# Editing a helical minibinder against an HxlR-family regulator

A proline, the first of a pair in a loop, is the landmark of this binding site. Nearby, helices and strands present a series of arginines, with phenylalanine and valine offering nonpolar surface among them. The target is an HxlR-family DNA-binding transcriptional regulator from Rosenbergiella, possibly just one domain of it, and the minibinder meets it with two helices.

Target sequence: MDIIKSSRYHTYDRAACAVEATLELISGKGKGLILFYLANEPLRFNELEKRFYPISARTLTKQLRELEYFGLILREVSAETPPKVEYSLTMAGRSLKPLIDQLERWGNEHAITLITNARNQERR

Starting binder, 68 residues: GLEEIYEDADRKFEALEKELEAINEMAKAGGDKKVVEAKYKDLDDRKDRVLAKLQSKLDKYYEEQAAQ

Predicted starting complex, target first:
Amino acid sequence: MDIIKSSRYHTYDRAACAVEATLELISGKGKGLILFYLANEPLRFNELEKRFYPISARTLTKQLRELEYFGLILREVSAETPPKVEYSLTMAGRSLKPLIDQLERWGNEHAITLITNARNQERR
Amino acid sequence: GLEEIYEDADRKFEALEKELEAINEMAKAGGDKKVVEAKYKDLDDRKDRVLAKLQSKLDKYYEEQAAQ
Repeated sequence: MDIIKSSRYHTYDRAACAVEATLELISGKGKGLILFYLANEPLRFNELEKRFYPISARTLTKQLRELEYFGLILREVSAETPPKVEYSLTMAGRSLKPLIDQLERWGNEHAITLITNARNQERR
Repeated sequence: GLEEIYEDADRKFEALEKELEAINEMAKAGGDKKVVEAKYKDLDDRKDRVLAKLQSKLDKYYEEQAAQ
């Protein structure tokens, strides 16, 4: 069943359906950060893990495989001994870089303050 | 199944983390730099093998699911 059904009910709001689809691709624990780091250079699994510490290998693997499933990153296993697992952005994944950059800017300008203010209200 | 694949990997990663802690303590205690460096390299190589095997098992699992 299609949980995202905005286009059928909201033929006038096709942009909202596309936004929801985009968020589904990049929402998830660490997915935005994975894309952010891989935009700079290809990285081995261990290098990503260190940047995300503390994240379990299981959680990181799940996030990476979802991004791979949707075609945003490429996983390569080298022929070396031992083999090395390395990740890079696909063309589609790289096209998200301007969006990730804007999310970072908005986060710095607004999100950190909004979250901090909400947490201070809970302490009262 | 999928959970069993991850549980096996979790146990192996946990063991590797404990070994890393031991090597870190050896380095702090003034261990021979060449010996400590070799132990880090060996640990990294073994972690790469665990990761590669996990990926192989996940590939087989999802290939089987896609054939359903």

Every structure and binding outcome here is computed, and none has been measured. Each step edits the best design so far, called the parent, and is compared with it.

## 1. Position 48

With serine in place of Asp48, on the binder's second helix, is the design a poorer binder than the parent? Yes, it is predicted to be poorer. The aspartate forms salt bridges with the target's Arg44 and Lys84 and rests against Pro82. Serine lies against Pro82 and Lys84 but has no charge to pair, which probably accounts for the decline. Asp48 stays.

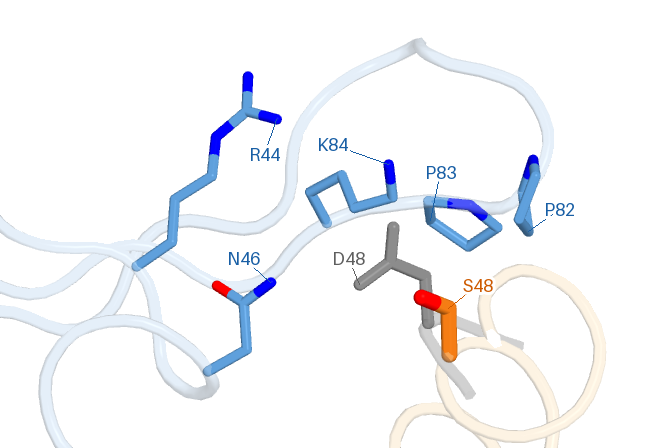
Serine in place of Asp48 near the target's Arg44, Pro82 and Lys84, with the old side chain gray, the new one orange and target residues blue. Dashes in these pictures mark polar contacts in a single prediction; the description keeps to bonds found in a majority of the models.

## 2. Position 59

What does valine in place of the binder's Asp59 do to predicted binding? It brings a steep decline. Late in the second helix, Asp59 pairs with the target's Arg65 and Arg75, and valine offers these positive charges only hydrocarbon. The variant cannot be placed reliably on the target, so its contacts are unknown, and it is dropped.

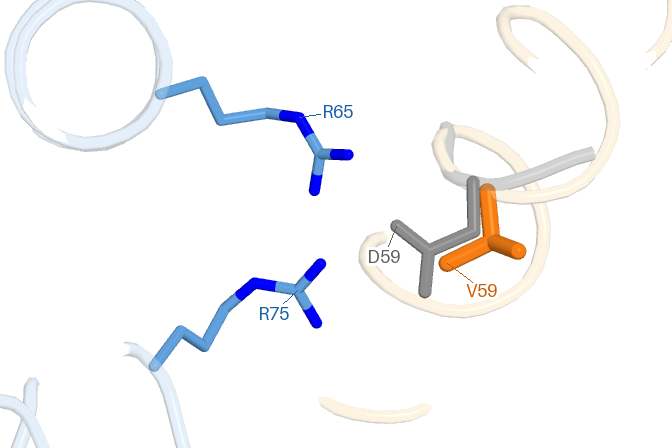
Valine in place of Asp59, laid onto the parent's pose, with the target's Arg65 and Arg75.

## 3. Position 49

Can tryptophan in place of the binder's Arg49 out-bind the parent? Yes, in the prediction it can. Arginine touches only the target's Pro82, whereas tryptophan spreads across Thr81, Pro82 and Pro83. Flat aromatic rings stack well against prolines, a likely source of the gain. Trp49 is carried forward.

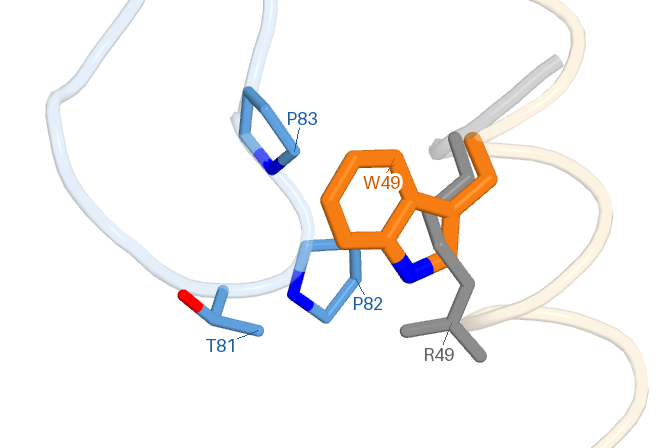
Tryptophan in place of Arg49 beside the target's Thr81, Pro82 and Pro83.

## 4. Positions 2 and 47

Is it fair to expect better binding with glutamate in place of Leu2 and isoleucine in place of Lys47? No, the prediction is far worse. Binder position 2 makes no lasting contact in either form. Lys47, on the second helix, has a salt bridge to the target's Glu49, while isoleucine only grazes Asn46. The binder's Gln55 also loses hydrogen bonds to Arg65 and Arg75. The missing charge is the natural suspect, though this pairing cannot prove it. Neither edit is kept.

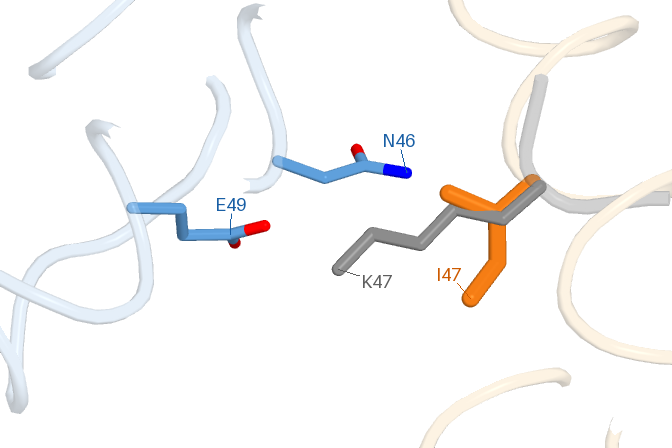
Isoleucine in place of Lys47 near the target's Asn46 and Glu49.

## 5. Positions 47 and 59

Do histidine in place of Lys47 and proline in place of Asp59 make a poorer binder? Yes, far poorer by prediction, and no dependable pose emerges. Histidine is shorter than lysine and mostly neutral, an unlikely partner for the target's Glu49. Proline removes the charge facing Arg65 and Arg75 and tends to disrupt helices. Either edit could be responsible, and the parent stands.

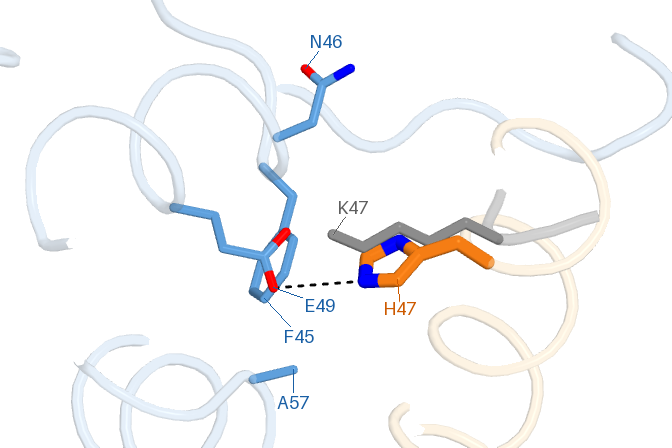
Histidine in place of Lys47 with the target's Phe45, Asn46, Glu49 and Ala57.

## 6. Position 48

What is the predicted effect of glycine in place of the binder's Asp48? Decline. Gone are the salt bridges to the target's Arg44 and Lys84 and a hydrogen bond to Asn46, leaving a faint touch on the prolines. Glycine has no side chain to serve this polar patch, and it may loosen the helix too. The edit is discarded.

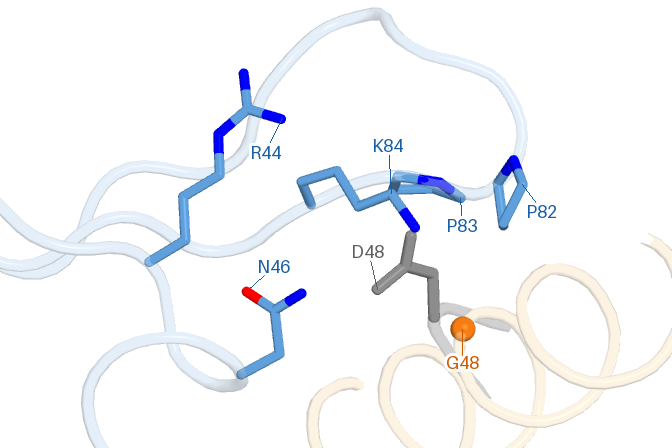
Glycine in place of Asp48 near the target's Arg44, Asn46, Pro82 and Lys84.

## 7. Position 47

Can valine in place of the binder's Lys47 beat the parent? No, it is predicted to fall far short. The salt bridge to the target's Glu49 disappears, and valine finds no stable contact instead. Because this edit comes alone, it strengthens the inference from step 4 that a long, positive side chain matters here. Lys47 stays.

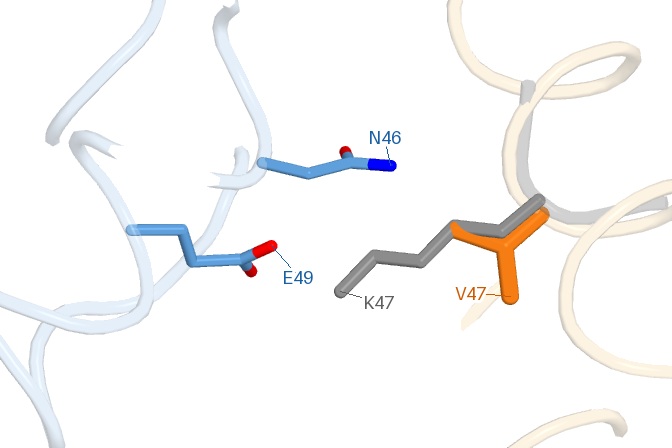
Valine in place of Lys47 near the target's Asn46 and Glu49.

## 8. Positions 48 and 51

Would you agree that serine in place of Asp48, with glutamine in place of Leu51, makes a better binder? The prediction agrees. Ser48 gives up the salt bridges but hydrogen-bonds to the target's Arg44 and Asn46. Gln51 lies against Phe45 and Val85, as leucine does. Nearby, the binder's Asp44 gains a salt bridge to Arg44 and a backbone hydrogen bond with Asn46.

Serine alone fares worse in step 1, before Trp49 is present, so context appears to matter, perhaps because Asp44 now takes over the charge pairing. Glutamine is never tried alone, so the credit belongs to the pair. Both edits join the parent.

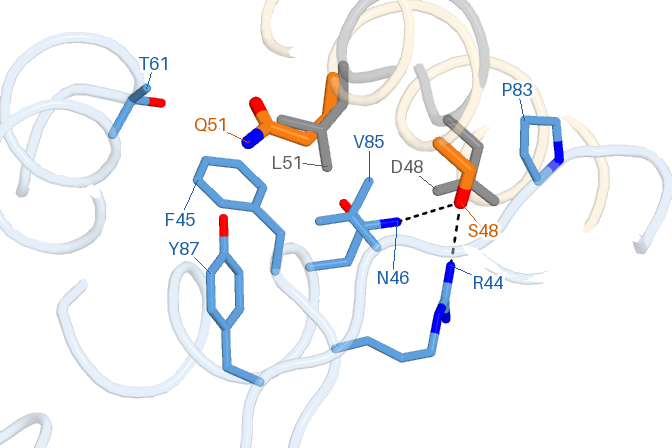
Serine in place of Asp48 and glutamine in place of Leu51, with the target's Arg44, Phe45, Asn46 and Val85.

## 9. Position 55

Is the binder poorer with glutamate in place of Gln55? No, it is predicted to be about equivalent. Glutamine, on the second helix, hydrogen-bonds to the target's Arg65 and Tyr87 and leans on Arg75. The similarly shaped glutamate keeps the Tyr87 bond and adds salt bridges to Arg65 and Arg75. The cost of stripping water from a charge may cancel that benefit. Gln55 remains.

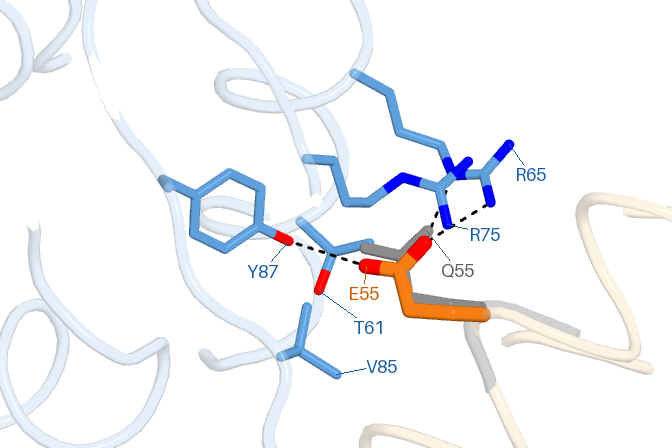
Glutamate in place of Gln55 among the target's Arg65, Arg75, Val85 and Tyr87.

## 10. Position 59

How would you sum up the predicted effect of glutamate in place of the binder's Asp59? A large decline. The charge is unchanged, yet the salt bridges to the target's Arg65 and Arg75 fade to glancing contact. The extra methylene probably puts the carboxylate out of position, suggesting that geometry matters here as well as charge. Asp59 is retained.

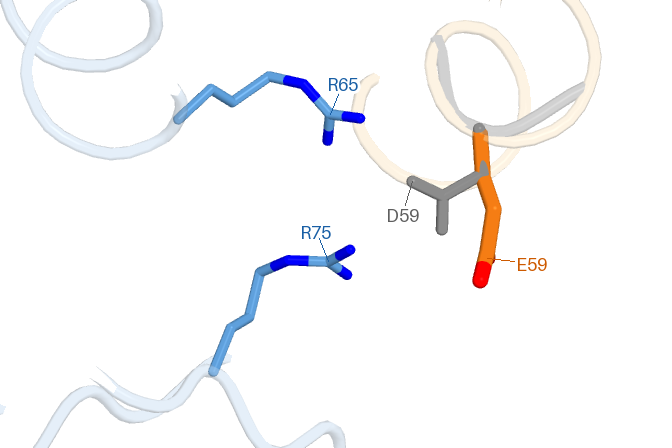
Glutamate in place of Asp59 beside the target's Arg65 and Arg75.

## 11. Position 55

Can tyrosine in place of the binder's Gln55 outdo the parent? No, its computed binding is far weaker. The ring lies against the target's Thr61, Arg65 and Arg75 and hydrogen-bonds to Glu68, but glutamine's bonds to Arg65 and Tyr87 are lost. The binder's Ser48, Gln51 and Ala52 also lose their packing on Pro82, Val85 and Pro83, respectively. The bulky ring seems to lever the helix away, and it is not kept.

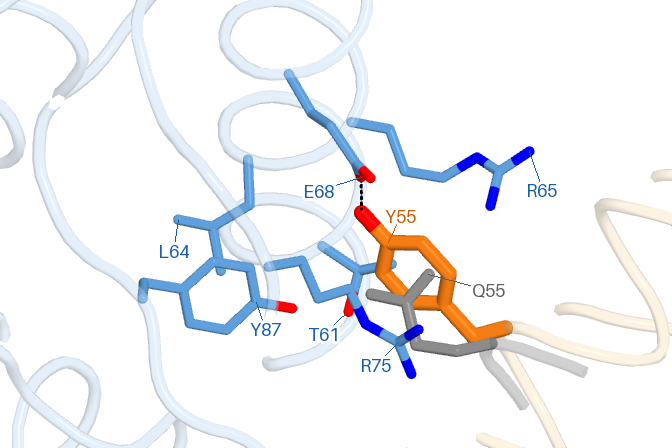
Tyrosine in place of Gln55 with the target's Thr61, Arg65, Glu68, Arg75 and Tyr87.

## 12. Position 13

Should we expect tyrosine in place of Phe13, on the binder's first helix, to bind better? Yes, the model favors it. Phenylalanine touches the target's Phe45 and Ala57, while tyrosine keeps only Ala57, so its own contacts do not explain the gain. A small shift in seating might: the binder's Tyr6 now touches Thr61, Gln51 hydrogen-bonds to that same threonine, and Gln55 reaches Val85. Tyr13 goes forward.

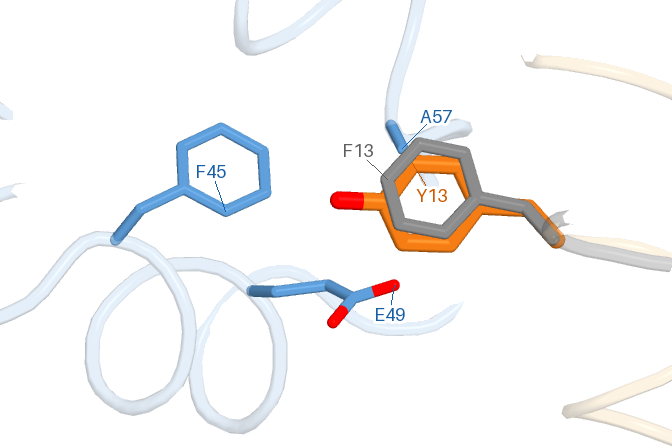
Tyrosine in place of Phe13 near the target's Phe45, Glu49 and Ala57.

## 13. Position 3

Does serine in place of Glu3, early in the first helix, give a poorer binder? No, the two are predicted to be about level. Glutamate's salt bridge to the target's Arg58 dwindles to a light touch with serine. The binder's Asp10 also pairs with Arg58, which may make Glu3 dispensable. The parent is unchanged.

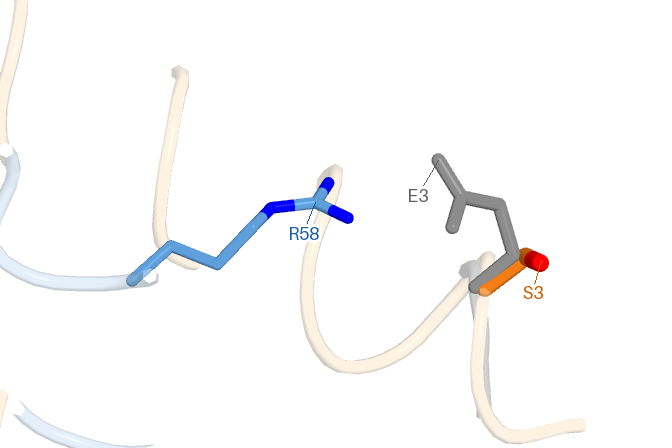
Serine in place of Glu3 beside the target's Arg58.

## 14. Position 44

Which word describes predicted binding with glutamine in place of the binder's Asp44? Decline. The aspartate, on the second helix, pairs with the target's Arg44 and hydrogen-bonds to Asn46, whereas the longer, neutral glutamine just brushes Asn46. The binder's Ser48 loses its hydrogen bonds to those residues too, suggesting that Asp44 anchors a shared network. Asp44 stays.

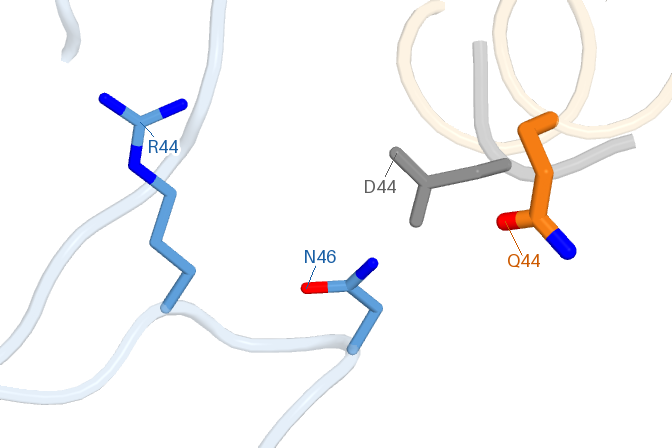
Glutamine in place of Asp44 near the target's Arg44 and Asn46.

## 15. Position 17

Can arginine in place of the binder's Glu17 out-bind the parent? No, it roughly ties in the prediction. Glu17, on the first helix, sits near the target's Glu49, like charge against like. Reversing the charge removes that apparent repulsion, but arginine settles into no contact of its own. Glu17 is left as it is.

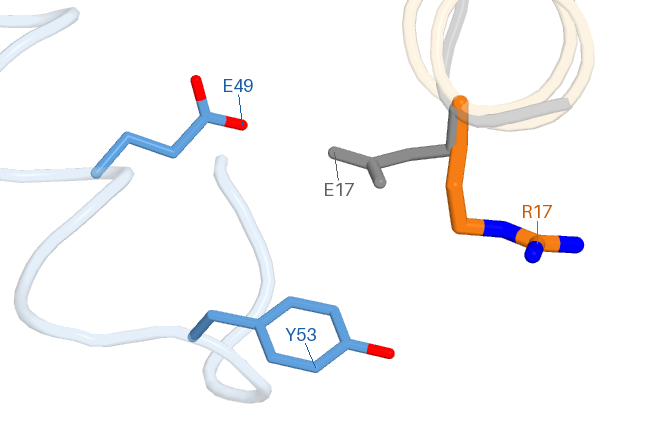
Arginine in place of Glu17 near the target's Glu49 and Tyr53.

## 16. Position 17

Is it true that aspartate in place of the binder's Glu17 binds better? No, it is computed to be about equal. The shorter acid remains close to the target's Glu49, and the binder's Leu54 slips off Thr61 at no evident cost. With either charge tolerated, position 17 seems to contribute little. The parent stands.

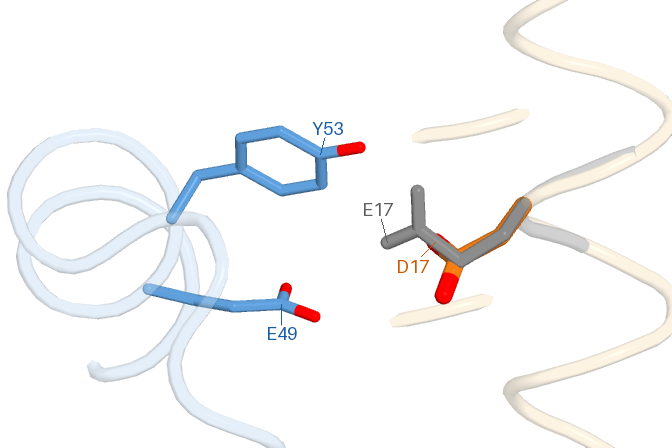
Aspartate in place of Glu17 near the target's Glu49 and Tyr53.

## 17. Positions 45 and 51

Do asparagine in place of Asp45 and glutamate in place of Gln51 make a poorer binder? Yes, predicted binding is far weaker. Asn45 still rests on the target's Pro82. Glu51 stays against Phe45 and Val85 but loses the hydrogen bond to Thr61, and the binder's Asp44 and Ser48 each lose a bond to Asn46. Pressing a charge onto nonpolar surface is a plausible cause, although the edits are not separated. Both are dropped.

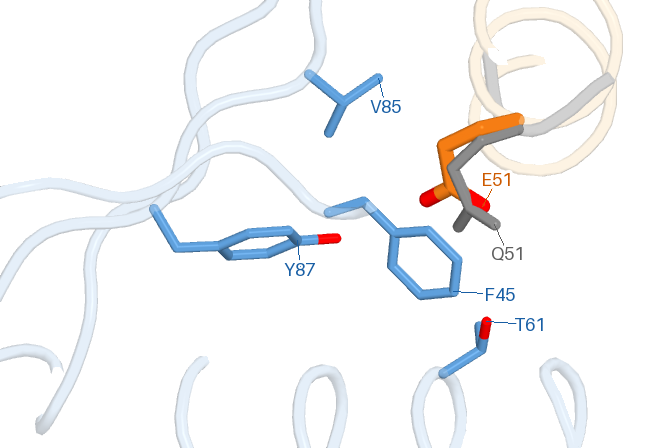
Glutamate in place of Gln51 with the target's Phe45, Thr61, Val85 and Tyr87.

## 18. Positions 17 and 45

What, is the predicted consequence of histidine in place of the binder's Glu17 and tyrosine in place of its Asp45? Negligible. Histidine removes the like charge near the target's Glu49 without forming a lasting contact, and tyrosine rests on Pro82 as aspartate does. This apparent tolerance at position 45 points toward Glu51 in step 17, without proving it. Neither edit is adopted.

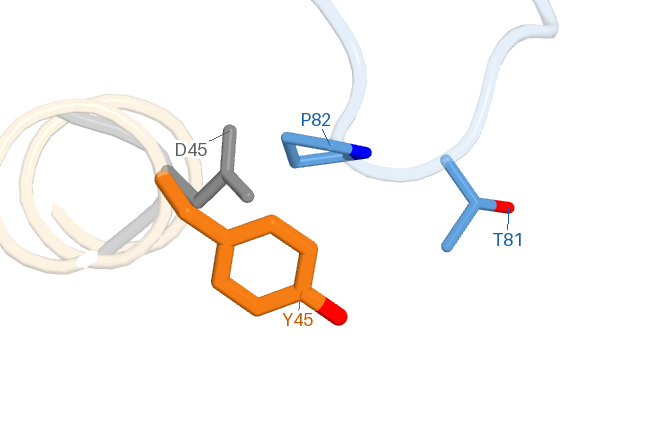
Tyrosine in place of Asp45 beside the target's Thr81 and Pro82.

## What this target wants

The best design comes from step 12 and carries Tyr13, Ser48, Trp49 and Gln51. It is predicted to bind far better than the start, with a confidently modelled interface.

Final binder: GLEEIYEDADRKYEALEKELEAINEMAKAGGDKKVVEAKYKDLDDRKSWVQAKLQSKLDKYYEEQAAQ

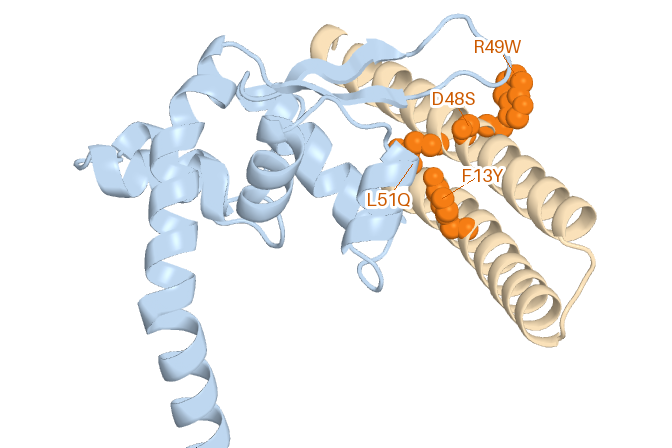
The whole final complex, with the target pale blue, the binder pale orange and side chains that differ from the start as orange spheres.

The predictions favor a second helix anchored by well-placed charges: Asp59 between the target's Arg65 and Arg75, Lys47 against Glu49, and Asp44 against Arg44 and Asn46. Between these anchors they favor tryptophan at binder position 49 over the prolines, and serine at 48 together with neutral glutamine at 51, which lies on Phe45 and Val85. Position 55 suits a slender polar side chain, glutamine or glutamate, that reaches Arg65 and Tyr87.

On the binder's first helix, tyrosine is preferred to phenylalanine at 13, while Tyr6 and Asp10 contact the target's Arg58 but go untested. Positions 3 and 17, and probably 45, appear forgiving.

The predictions argue against replacing Asp59, even with glutamate, and against removing the charge at 44 or 47. They also disfavor glycine at 48, a bulky ring at 55 and, less certainly, an acid at 51.